Student: The target is RNA 2',3'-cyclic phosphodiesterase from Trichlorobacter lovleyi.

Target sequence: MRLFVAIELPEAVQQQLSLLHAELTGVRWVRPEQLHLTLAFLGEVAEVQLGQLTEALGQIRCQPFTLQFGRLGCFPDQRHPRVFWIGLEPNPALQQLAQQVRAAVRACGITLEERLFSPHITLARLKEADPRQVAALLTQQPVLPEVAVDAFLLVQSSLSARGAQHRVLRRFATPPHPTWPTAG

Starting binder: QSEAEAFEDLSEEEAYQFFQEMLYEFFEDEVDEAAEENGELSEEEIEEIYEEIEEEFYELYEEYLKRR

Predicted complex (target, then binder):
Amino acid sequence: MRLFVAIELPEAVQQQLSLLHAELTGVRWVRPEQLHLTLAFLGEVAEVQLGQLTEALGQIRCQPFTLQFGRLGCFPDQRHPRVFWIGLEPNPALQQLAQQVRAAVRACGITLEERLFSPHITLARLKEADPRQVAALLTQQPVLPEVAVDAFLLVQSSLSARGAQHRVLRRFATPPHPTWPTAG
Amino acid sequence: QSEAEAFEDLSEEEAYQFFQEMLYEFFEDEVDEAAEENGELSEEEIEEIYEEIEEEFYELYEEYLKRR
Repeated sequence: MRLFVAIELPEAVQQQLSLLHAELTGVRWVRPEQLHLTLAFLGEVAEVQLGQLTEALGQIRCQPFTLQFGRLGCFPDQRHPRVFWIGLEPNPALQQLAQQVRAAVRACGITLEERLFSPHITLARLKEADPRQVAALLTQQPVLPEVAVDAFLLVQSSLSARGAQHRVLRRFATPPHPTWPTAG
Repeated sequence: QSEAEAFEDLSEEEAYQFFQEMLYEFFEDEVDEAAEENGELSEEEIEEIYEEIEEEFYELYEEYLKRR
């Protein structure tokens, strides 16, 4: 089964990112509800490993944090762009969570390279898009809200005769906020 | 500035894994598009889509490595 671990975006953030959408030839925008920040791409994982993996991920302790969006970019380059994405400002809590997720995955015997975590959110996939239109997209300076992070997901990706689908196998919430004593 | 700066420190193995992730995402997207346009797809049609995307991404990956 093909798996990845990701942070989903709050609905308000999804809506703000969708304002970047434009009908352009060769540009396929990621649907707002499918926008995510990948923490680890596991690839093909044997189903028998799922229980161990879920348990290992469930041991991660992470306090809620917020992210700030960084620059727009494309990949591999502007001459033959294939992905249009938005980056994140450096965030130690995000880096720590990604390290913990990757360590848990490796503890289950799944091979990952942990040299560099480059956080980004794919906004669109590009197929024979006009590089001048992509360059115009890259010049935007959207004003975007902070991203509240209070959970991460284990997601299965699968294909069928009717298309592709992502299925959340498990949600790993951060610890609940302490309750404050009431005056009454 | 290019995104290549953010990914320039990747080892060859890390770059390969990143390209495999992108390949799979494009594959999902192409399957969705084909299913919307043509209705339900056979396993053979899905495999043909994968082969086309894989070839494109192999070329893209090799070009990326040459430019590093």

Tutor: Every structure and binding outcome here is computed; nothing has been measured.

Student: Is predicted binding up, down or flat after the binder swaps p.Tyr24Ala, p.Asp32Pro and p.Leu60Lys?

Tutor: Far down, with no reliable pose. Originally, Tyr24 touches target Arg2 and Ser157, Asp32 hydrogen-bonds to target Ala164's backbone, and Leu60 meets target Pro76 and Arg82. Losing a ring, straining a helix or putting lysine beside arginine could each hurt.

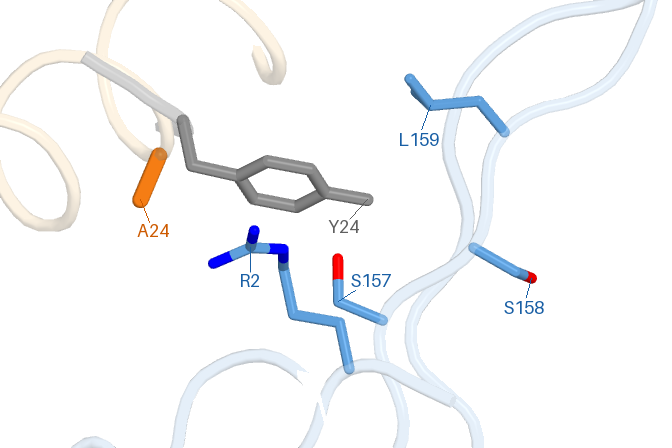
The p.Tyr24Ala swap on the earlier pose, near target Arg2 and Ser157, with the old side chain gray, the new orange and target residues blue. Only one of the repeated predictions is pictured each time, with dashes for its possible hydrogen bonds; the text counts only contacts that most of the models share.

Student: How do predictions classify p.Glu3Asp, p.Phe26Tyr and p.Tyr64Phe: affinity-enhancing, affinity-reducing or neutral?

Tutor: Neutral. Tyr26 gains a hydrogen bond to target Leu126's backbone but leaves Val83, while Phe64 loses target Phe75, perhaps offsetting any gain. Binder position 3 stays unengaged.

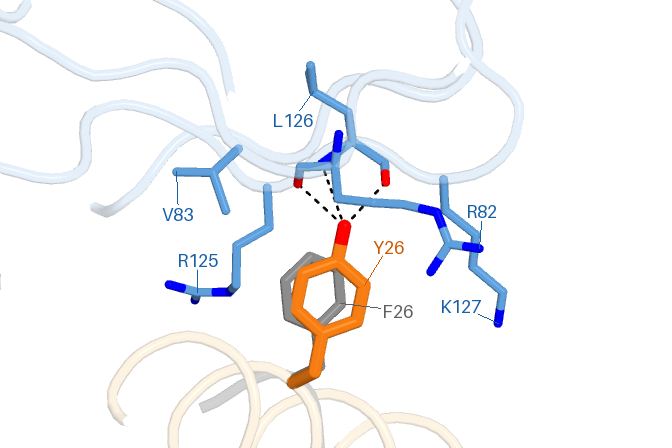
The p.Phe26Tyr swap near target Arg82, Arg125 and Leu126.

Student: Are p.Glu14Arg, p.Glu21Asn and p.Glu28Phe predicted to outperform the current lead, still our starting binder?

Tutor: No, they underperform. Arg14 and Asn21 settle against target Leu116 and Phe41, previously only grazed. Phe28 reaches target Leu159 but gives up glutamate's hydrogen bonds to Ser157 and His166. No single swap can be blamed.

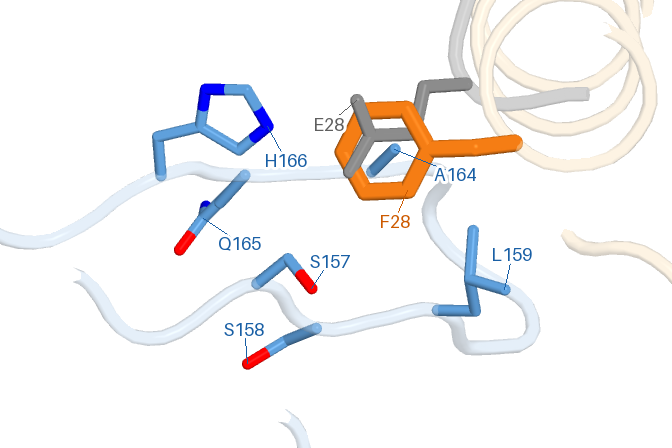
The p.Glu28Phe swap near target Ser157, Leu159 and His166.

Student: Up, down or flat in the model after p.Glu25Asp, p.Leu41Val and p.Ile46Met?

Tutor: Flat. Asp25 keeps the salt bridge to target Arg125, Val41 the backbone hydrogen bond with target Ala161, and Met46 the contact with target Ser160. Similar chemistry apparently does similar work.

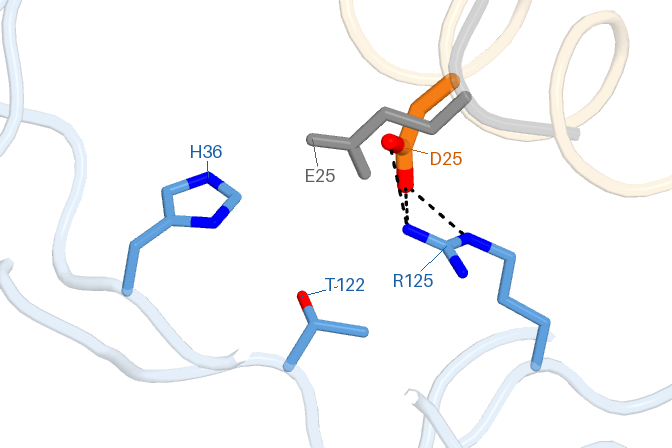
The p.Glu25Asp swap near target Thr122 and Arg125.

Student: Which predicted affinity class fits p.Phe7Tyr, p.Glu14Asp and p.Glu56Phe?

Tutor: Affinity-reducing, and the pose becomes uncertain. In the lead, Phe7 touches target Phe75 and Ser118, Glu14 only skims the target, and Glu56 pairs with target Arg82. Removing that charge pair may contribute.

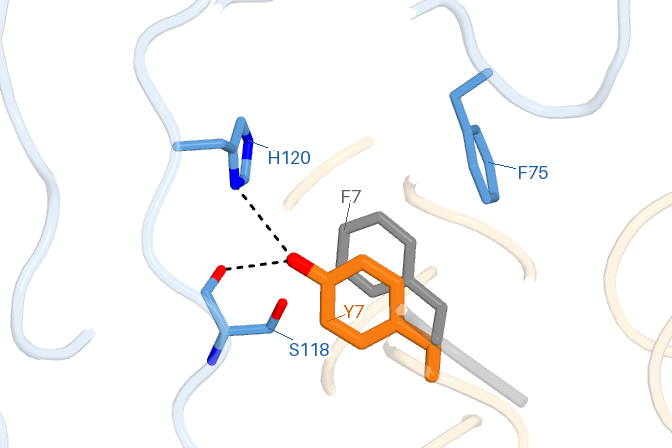
The p.Phe7Tyr swap near target Phe75, Ser118 and His120.

Student: Should p.Asp32Met, p.Glu36Gln and p.Leu41Asn beat the current lead's predicted binding?

Tutor: No, they perform alike. The binder shifts, positions 32 and 41 lose their hydrogen bonds to target Ala164 and Ala161, and Gln36 sits idle. New bonds to target Thr122 and Arg2 may compensate.

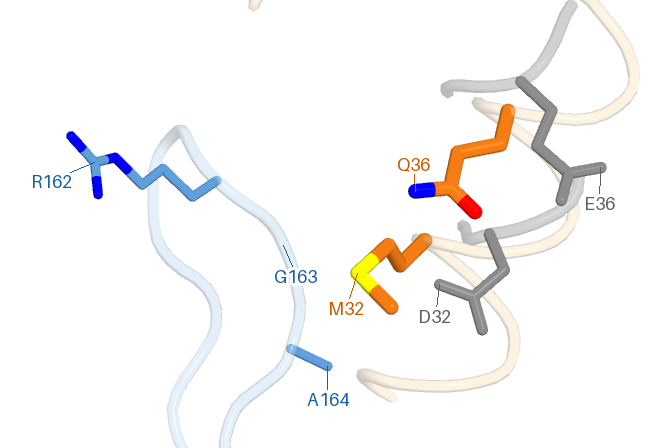
The p.Asp32Met and p.Glu36Gln swaps near target Arg162 to Ala164, with the old binder laid onto the new pose.

Student: Where does computed binding go with p.Phe19Leu, p.Glu28Phe and p.Leu41Ile?

Tutor: It stays flat. Phe28 spreads over target Ser157 to Leu159, and Ile41 keeps its hold on target Ala161. However, Leu19 and binder Phe7 withdraw from target Phe75, possibly cancelling a benefit.

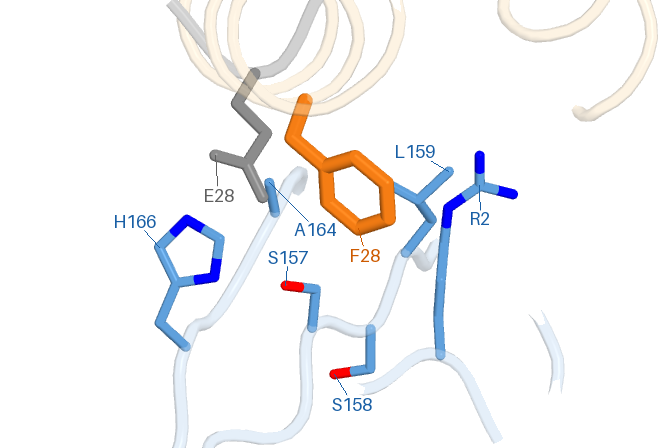
The p.Glu28Phe swap near target Arg2, Leu159 and Ala164.

Student: Classify the expected effect on affinity of p.Glu21Asp, p.Glu30Leu and p.Glu40Asp.

Tutor: Strongly affinity-reducing, without a dependable pose. In the lead, Glu30 and Glu40 form salt bridges with target Lys127 and Arg162, while Glu21 brushes target Phe41. Leucine cannot pair with a charge, and aspartate has less reach, so these changes may weaken the attraction.

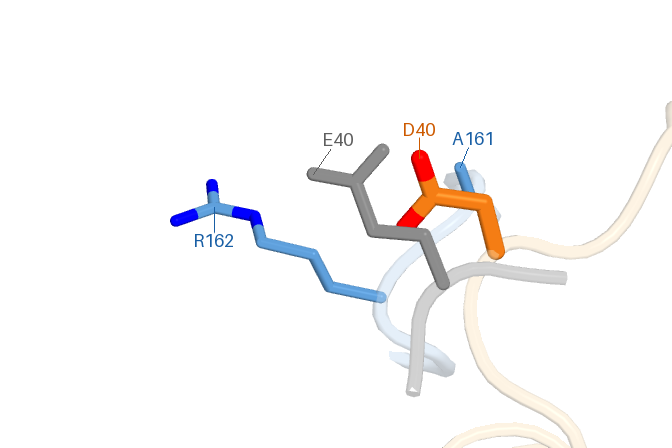
The p.Glu40Asp swap near target Ala161 and Arg162.

Student: Do p.Ser2Asp, p.Glu3Pro and p.Glu28Phe outperform the current lead in the predictions?

Tutor: Yes, by far, and this design becomes the current lead. The pose shifts and the idle N-terminus engages: Asp2 pairs with target Arg71, and Pro3 nestles against target Phe75, Trp85 and His120. Proline suits both a helix start and an aromatic surface. Phe28 covers target Leu159 and Ala164, but it brought no gain in earlier combinations, so the N-terminal swaps probably matter.

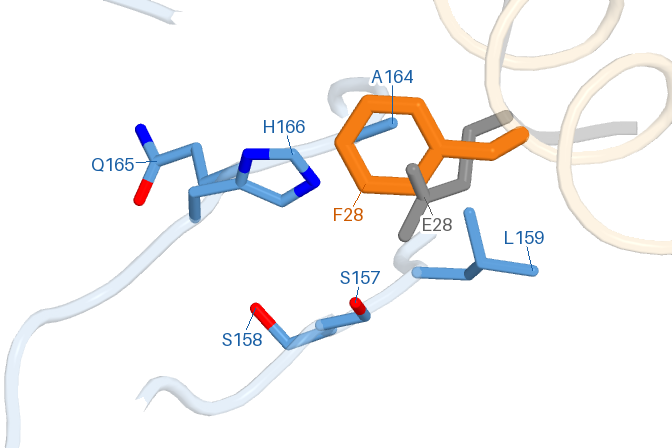
The p.Glu28Phe swap near target Leu159, Ala164 and His166.

Student: Is modelled binding up, down or flat after p.Glu25Phe, p.Asp29Gly and p.Leu41Pro?

Tutor: Flat. Positions 25 and 29 surrender salt bridges to target Arg125, but Gly29 hydrogen-bonds to it through the backbone, and binder Glu30 and Glu33 take over the pairing. Phe25 reaches target Val30 and Val83. Pro41, lacking an amide hydrogen, loses the bond with target Ala161.

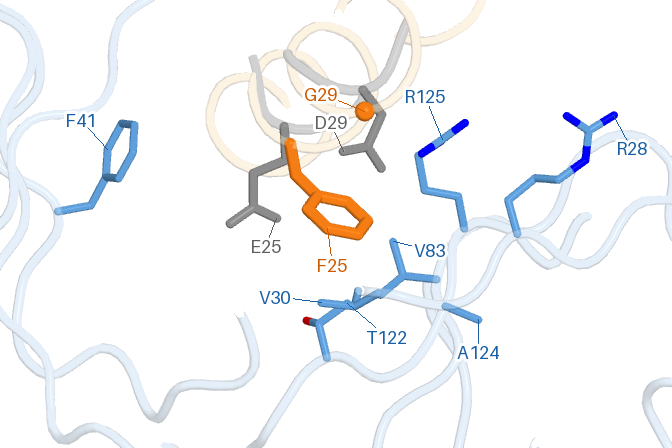
The p.Glu25Phe and p.Asp29Gly swaps near target Val30, Val83 and Arg125.

Student: How do predictions classify p.Phe26Tyr, p.Asp29Gly and p.Glu40Pro?

Tutor: Affinity-enhancing, so all carry forward into the current lead. Tyr26 adds its hydrogen bond to target Leu126's backbone, and Gly29 trades a salt bridge for a backbone bond to target Arg125. Pro40 keeps target Ala161, leaves Arg162 and may stiffen the binder's loop. Tyr26 and Gly29 each appeared in neutral designs, so credit remains unassigned.

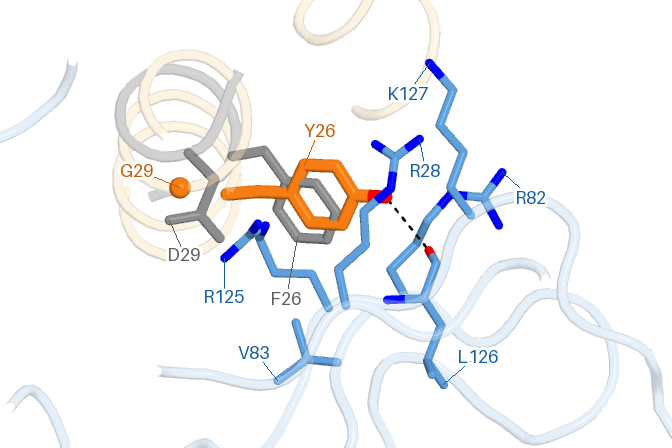
The p.Phe26Tyr and p.Asp29Gly swaps near target Arg82, Arg125 and Leu126.

Student: Are p.Gln1Asn, p.Leu41Pro and p.Tyr64Trp expected to bind better than the current lead?

Tutor: No, they underperform badly. Asn1 loses target Leu116 and Ser118, Pro41 loses target Ala161, and position 64 remains unengaged. The pose shifts, and binder Asp2 and Pro3 lose contacts too. Pro41 was tolerated before, so the loosened N-terminus seems the likelier problem.

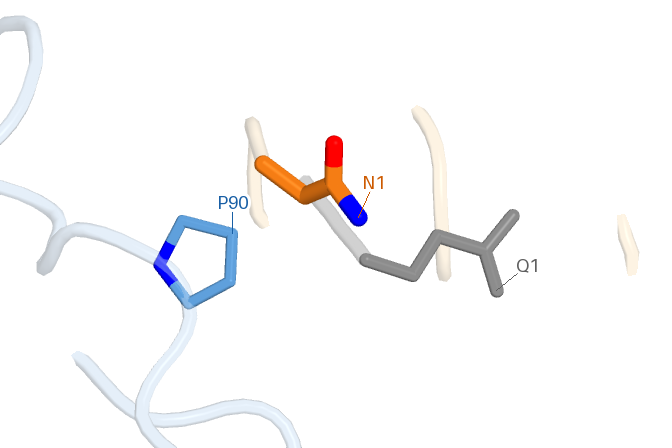
The p.Gln1Asn swap with target Pro90, the old binder laid onto the new pose.

Student: Up, down or flat for predicted binding with p.Phe18Ile, p.Met22Glu and p.Ile53Leu?

Tutor: Sharply down, in a different pose. Positions 18 and 22 both abandon target Phe75 for Arg82, while 53 stays off the interface. Glutamate probably suits the greasy target Phe75 and Val83 patch poorly compared with methionine.

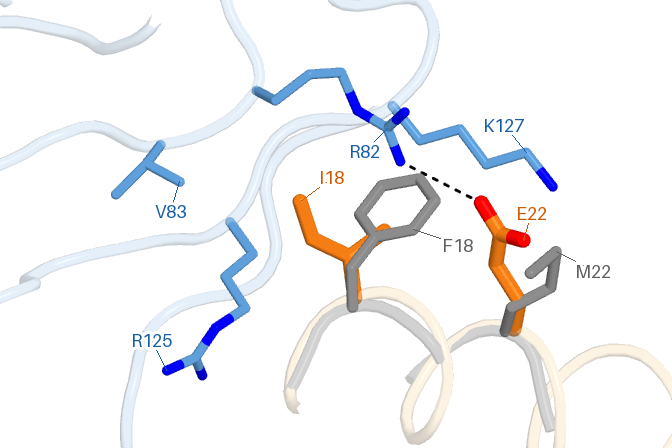
The p.Phe18Ile and p.Met22Glu swaps near target Arg82 and Val83, with the old binder laid onto the new pose.

Student: What is the computed affinity class for p.Pro3Met, p.Gly29Tyr and p.Phe57Tyr?

Tutor: Strongly affinity-reducing. Met3 keeps proline's aromatic partners, and Tyr57 adds target Phe75 to Arg82. Tyr29 touches target Val30 and Gln34 but loses the backbone bond to Arg125. Its bulk or the loss of proline's rigidity may matter, though the contacts don't settle it.

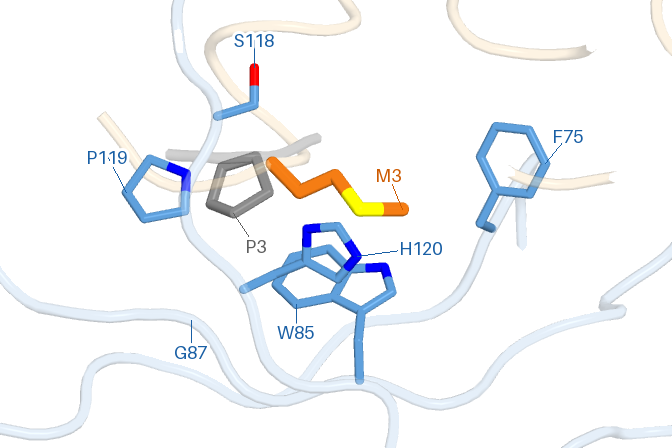
The p.Pro3Met swap near target Phe75, Trp85 and His120.

Student: Does the model put p.Glu21Thr, p.Glu36Ser and p.Glu56Leu ahead of the current lead?

Tutor: No, far behind. Thr21 and Leu56 still touch target Phe41 and Arg82, but the salt bridges to target Arg115 and Arg82 vanish. Ser36 drops a faint contact with target Arg31. Removing acids likely hurts against so many arginines.

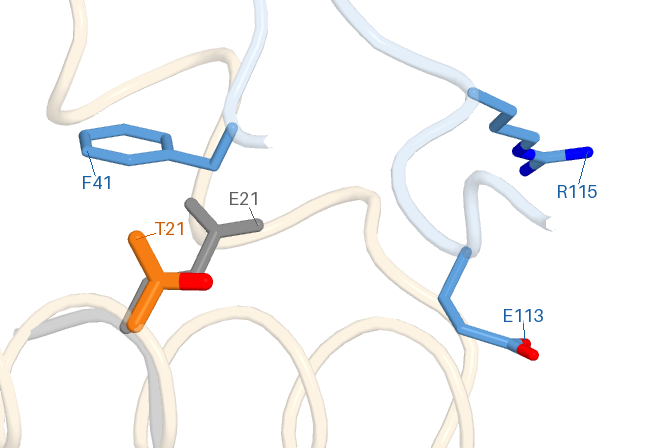
The p.Glu21Thr swap near target Phe41, Glu113 and Arg115.

Student: Which way does predicted binding move after p.Phe28Met, p.Glu30Asp and p.Leu60Phe?

Tutor: Far down. Met28 loses target Ser158, and Phe60 loses target His80. Asp30 keeps its pairing with target Arg28 but exchanges Arg125 for Lys127. These modest changes don't fully explain the drop.

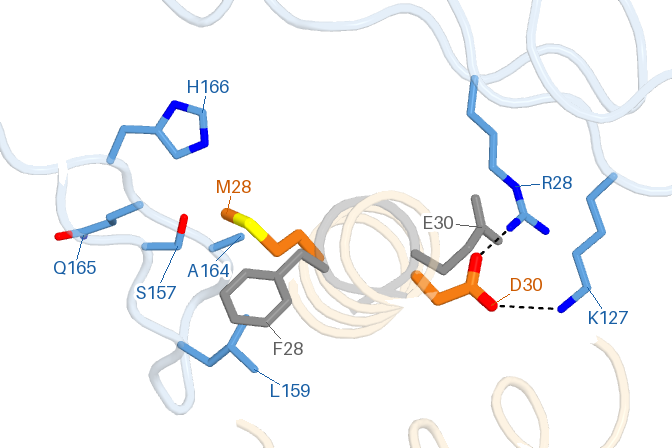
The p.Phe28Met and p.Glu30Asp swaps near target Arg28, Lys127 and Leu159.

Student: Classify the predicted effect of p.Phe7Leu, p.Glu30Asp and p.Pro40Val.

Tutor: Affinity-reducing. Leu7 retains target Phe75 and Pro76, and Val40 retains target Ala161. Asp30 leaves target Arg28, pairing with Arg125 and Lys127. Both Asp30 designs decline, hinting that glutamate's length helps, though neither isolates it.

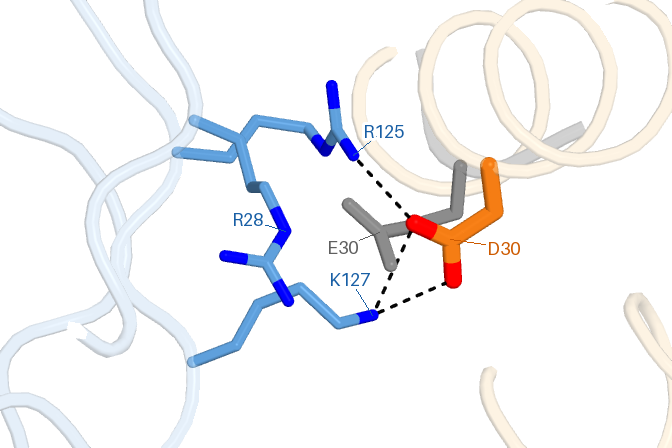
The p.Glu30Asp swap near target Arg28, Arg125 and Lys127.

Student: Which design is best overall?

Tutor: The one carrying p.Ser2Asp, p.Glu3Pro, p.Phe26Tyr, p.Glu28Phe, p.Asp29Gly and p.Glu40Pro. It is predicted to bind far better than the start, with a confidently modelled interface.

Its sequence: QDPAEAFEDLSEEEAYQFFQEMLYEYFFGEVDEAAEENGPLSEEEIEEIYEEIEEEFYELYEEYLKRR

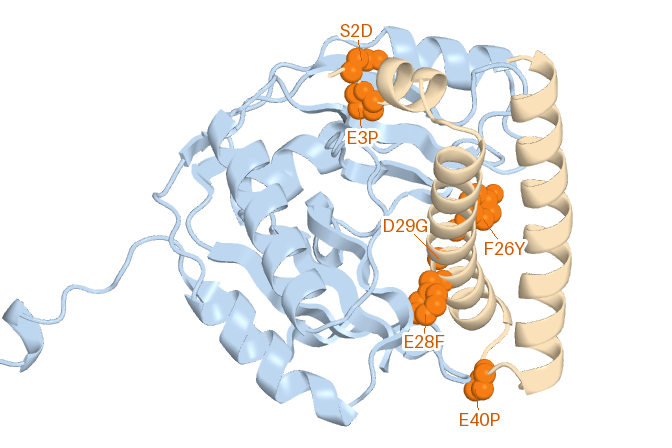
The final complex, with the target pale blue, the binder pale orange and side chains differing from the start as orange spheres.

Student: What does this target want from a binder?

Tutor: The predictions favor nonpolar cover for its hydrophobic patches. Binder Pro3, Phe7, Phe18 and Met22 gather around target Phe75, with Pro3 also reaching Trp85 and His120, while binder Phe27, Phe28 and Val31 cover target Leu159.

They also favor acids facing its arginines: binder Asp2 with target Arg71, Glu21 with Arg115, Glu30 with Arg28 and Arg125, and Glu56 with Arg82. Hydrogen bonds complete the fit, from binder Gln1, Tyr26 and Gly29 to target Ser118, Leu126 and Arg125. Binder positions 25 and 41 appear more forgiving.

Since the swaps come in groups, the cautions are tentative: avoid loosening the binder's N-terminus, putting charge at 22 or bulk at 29, and shortening or removing the glutamates at 21, 30 and 56.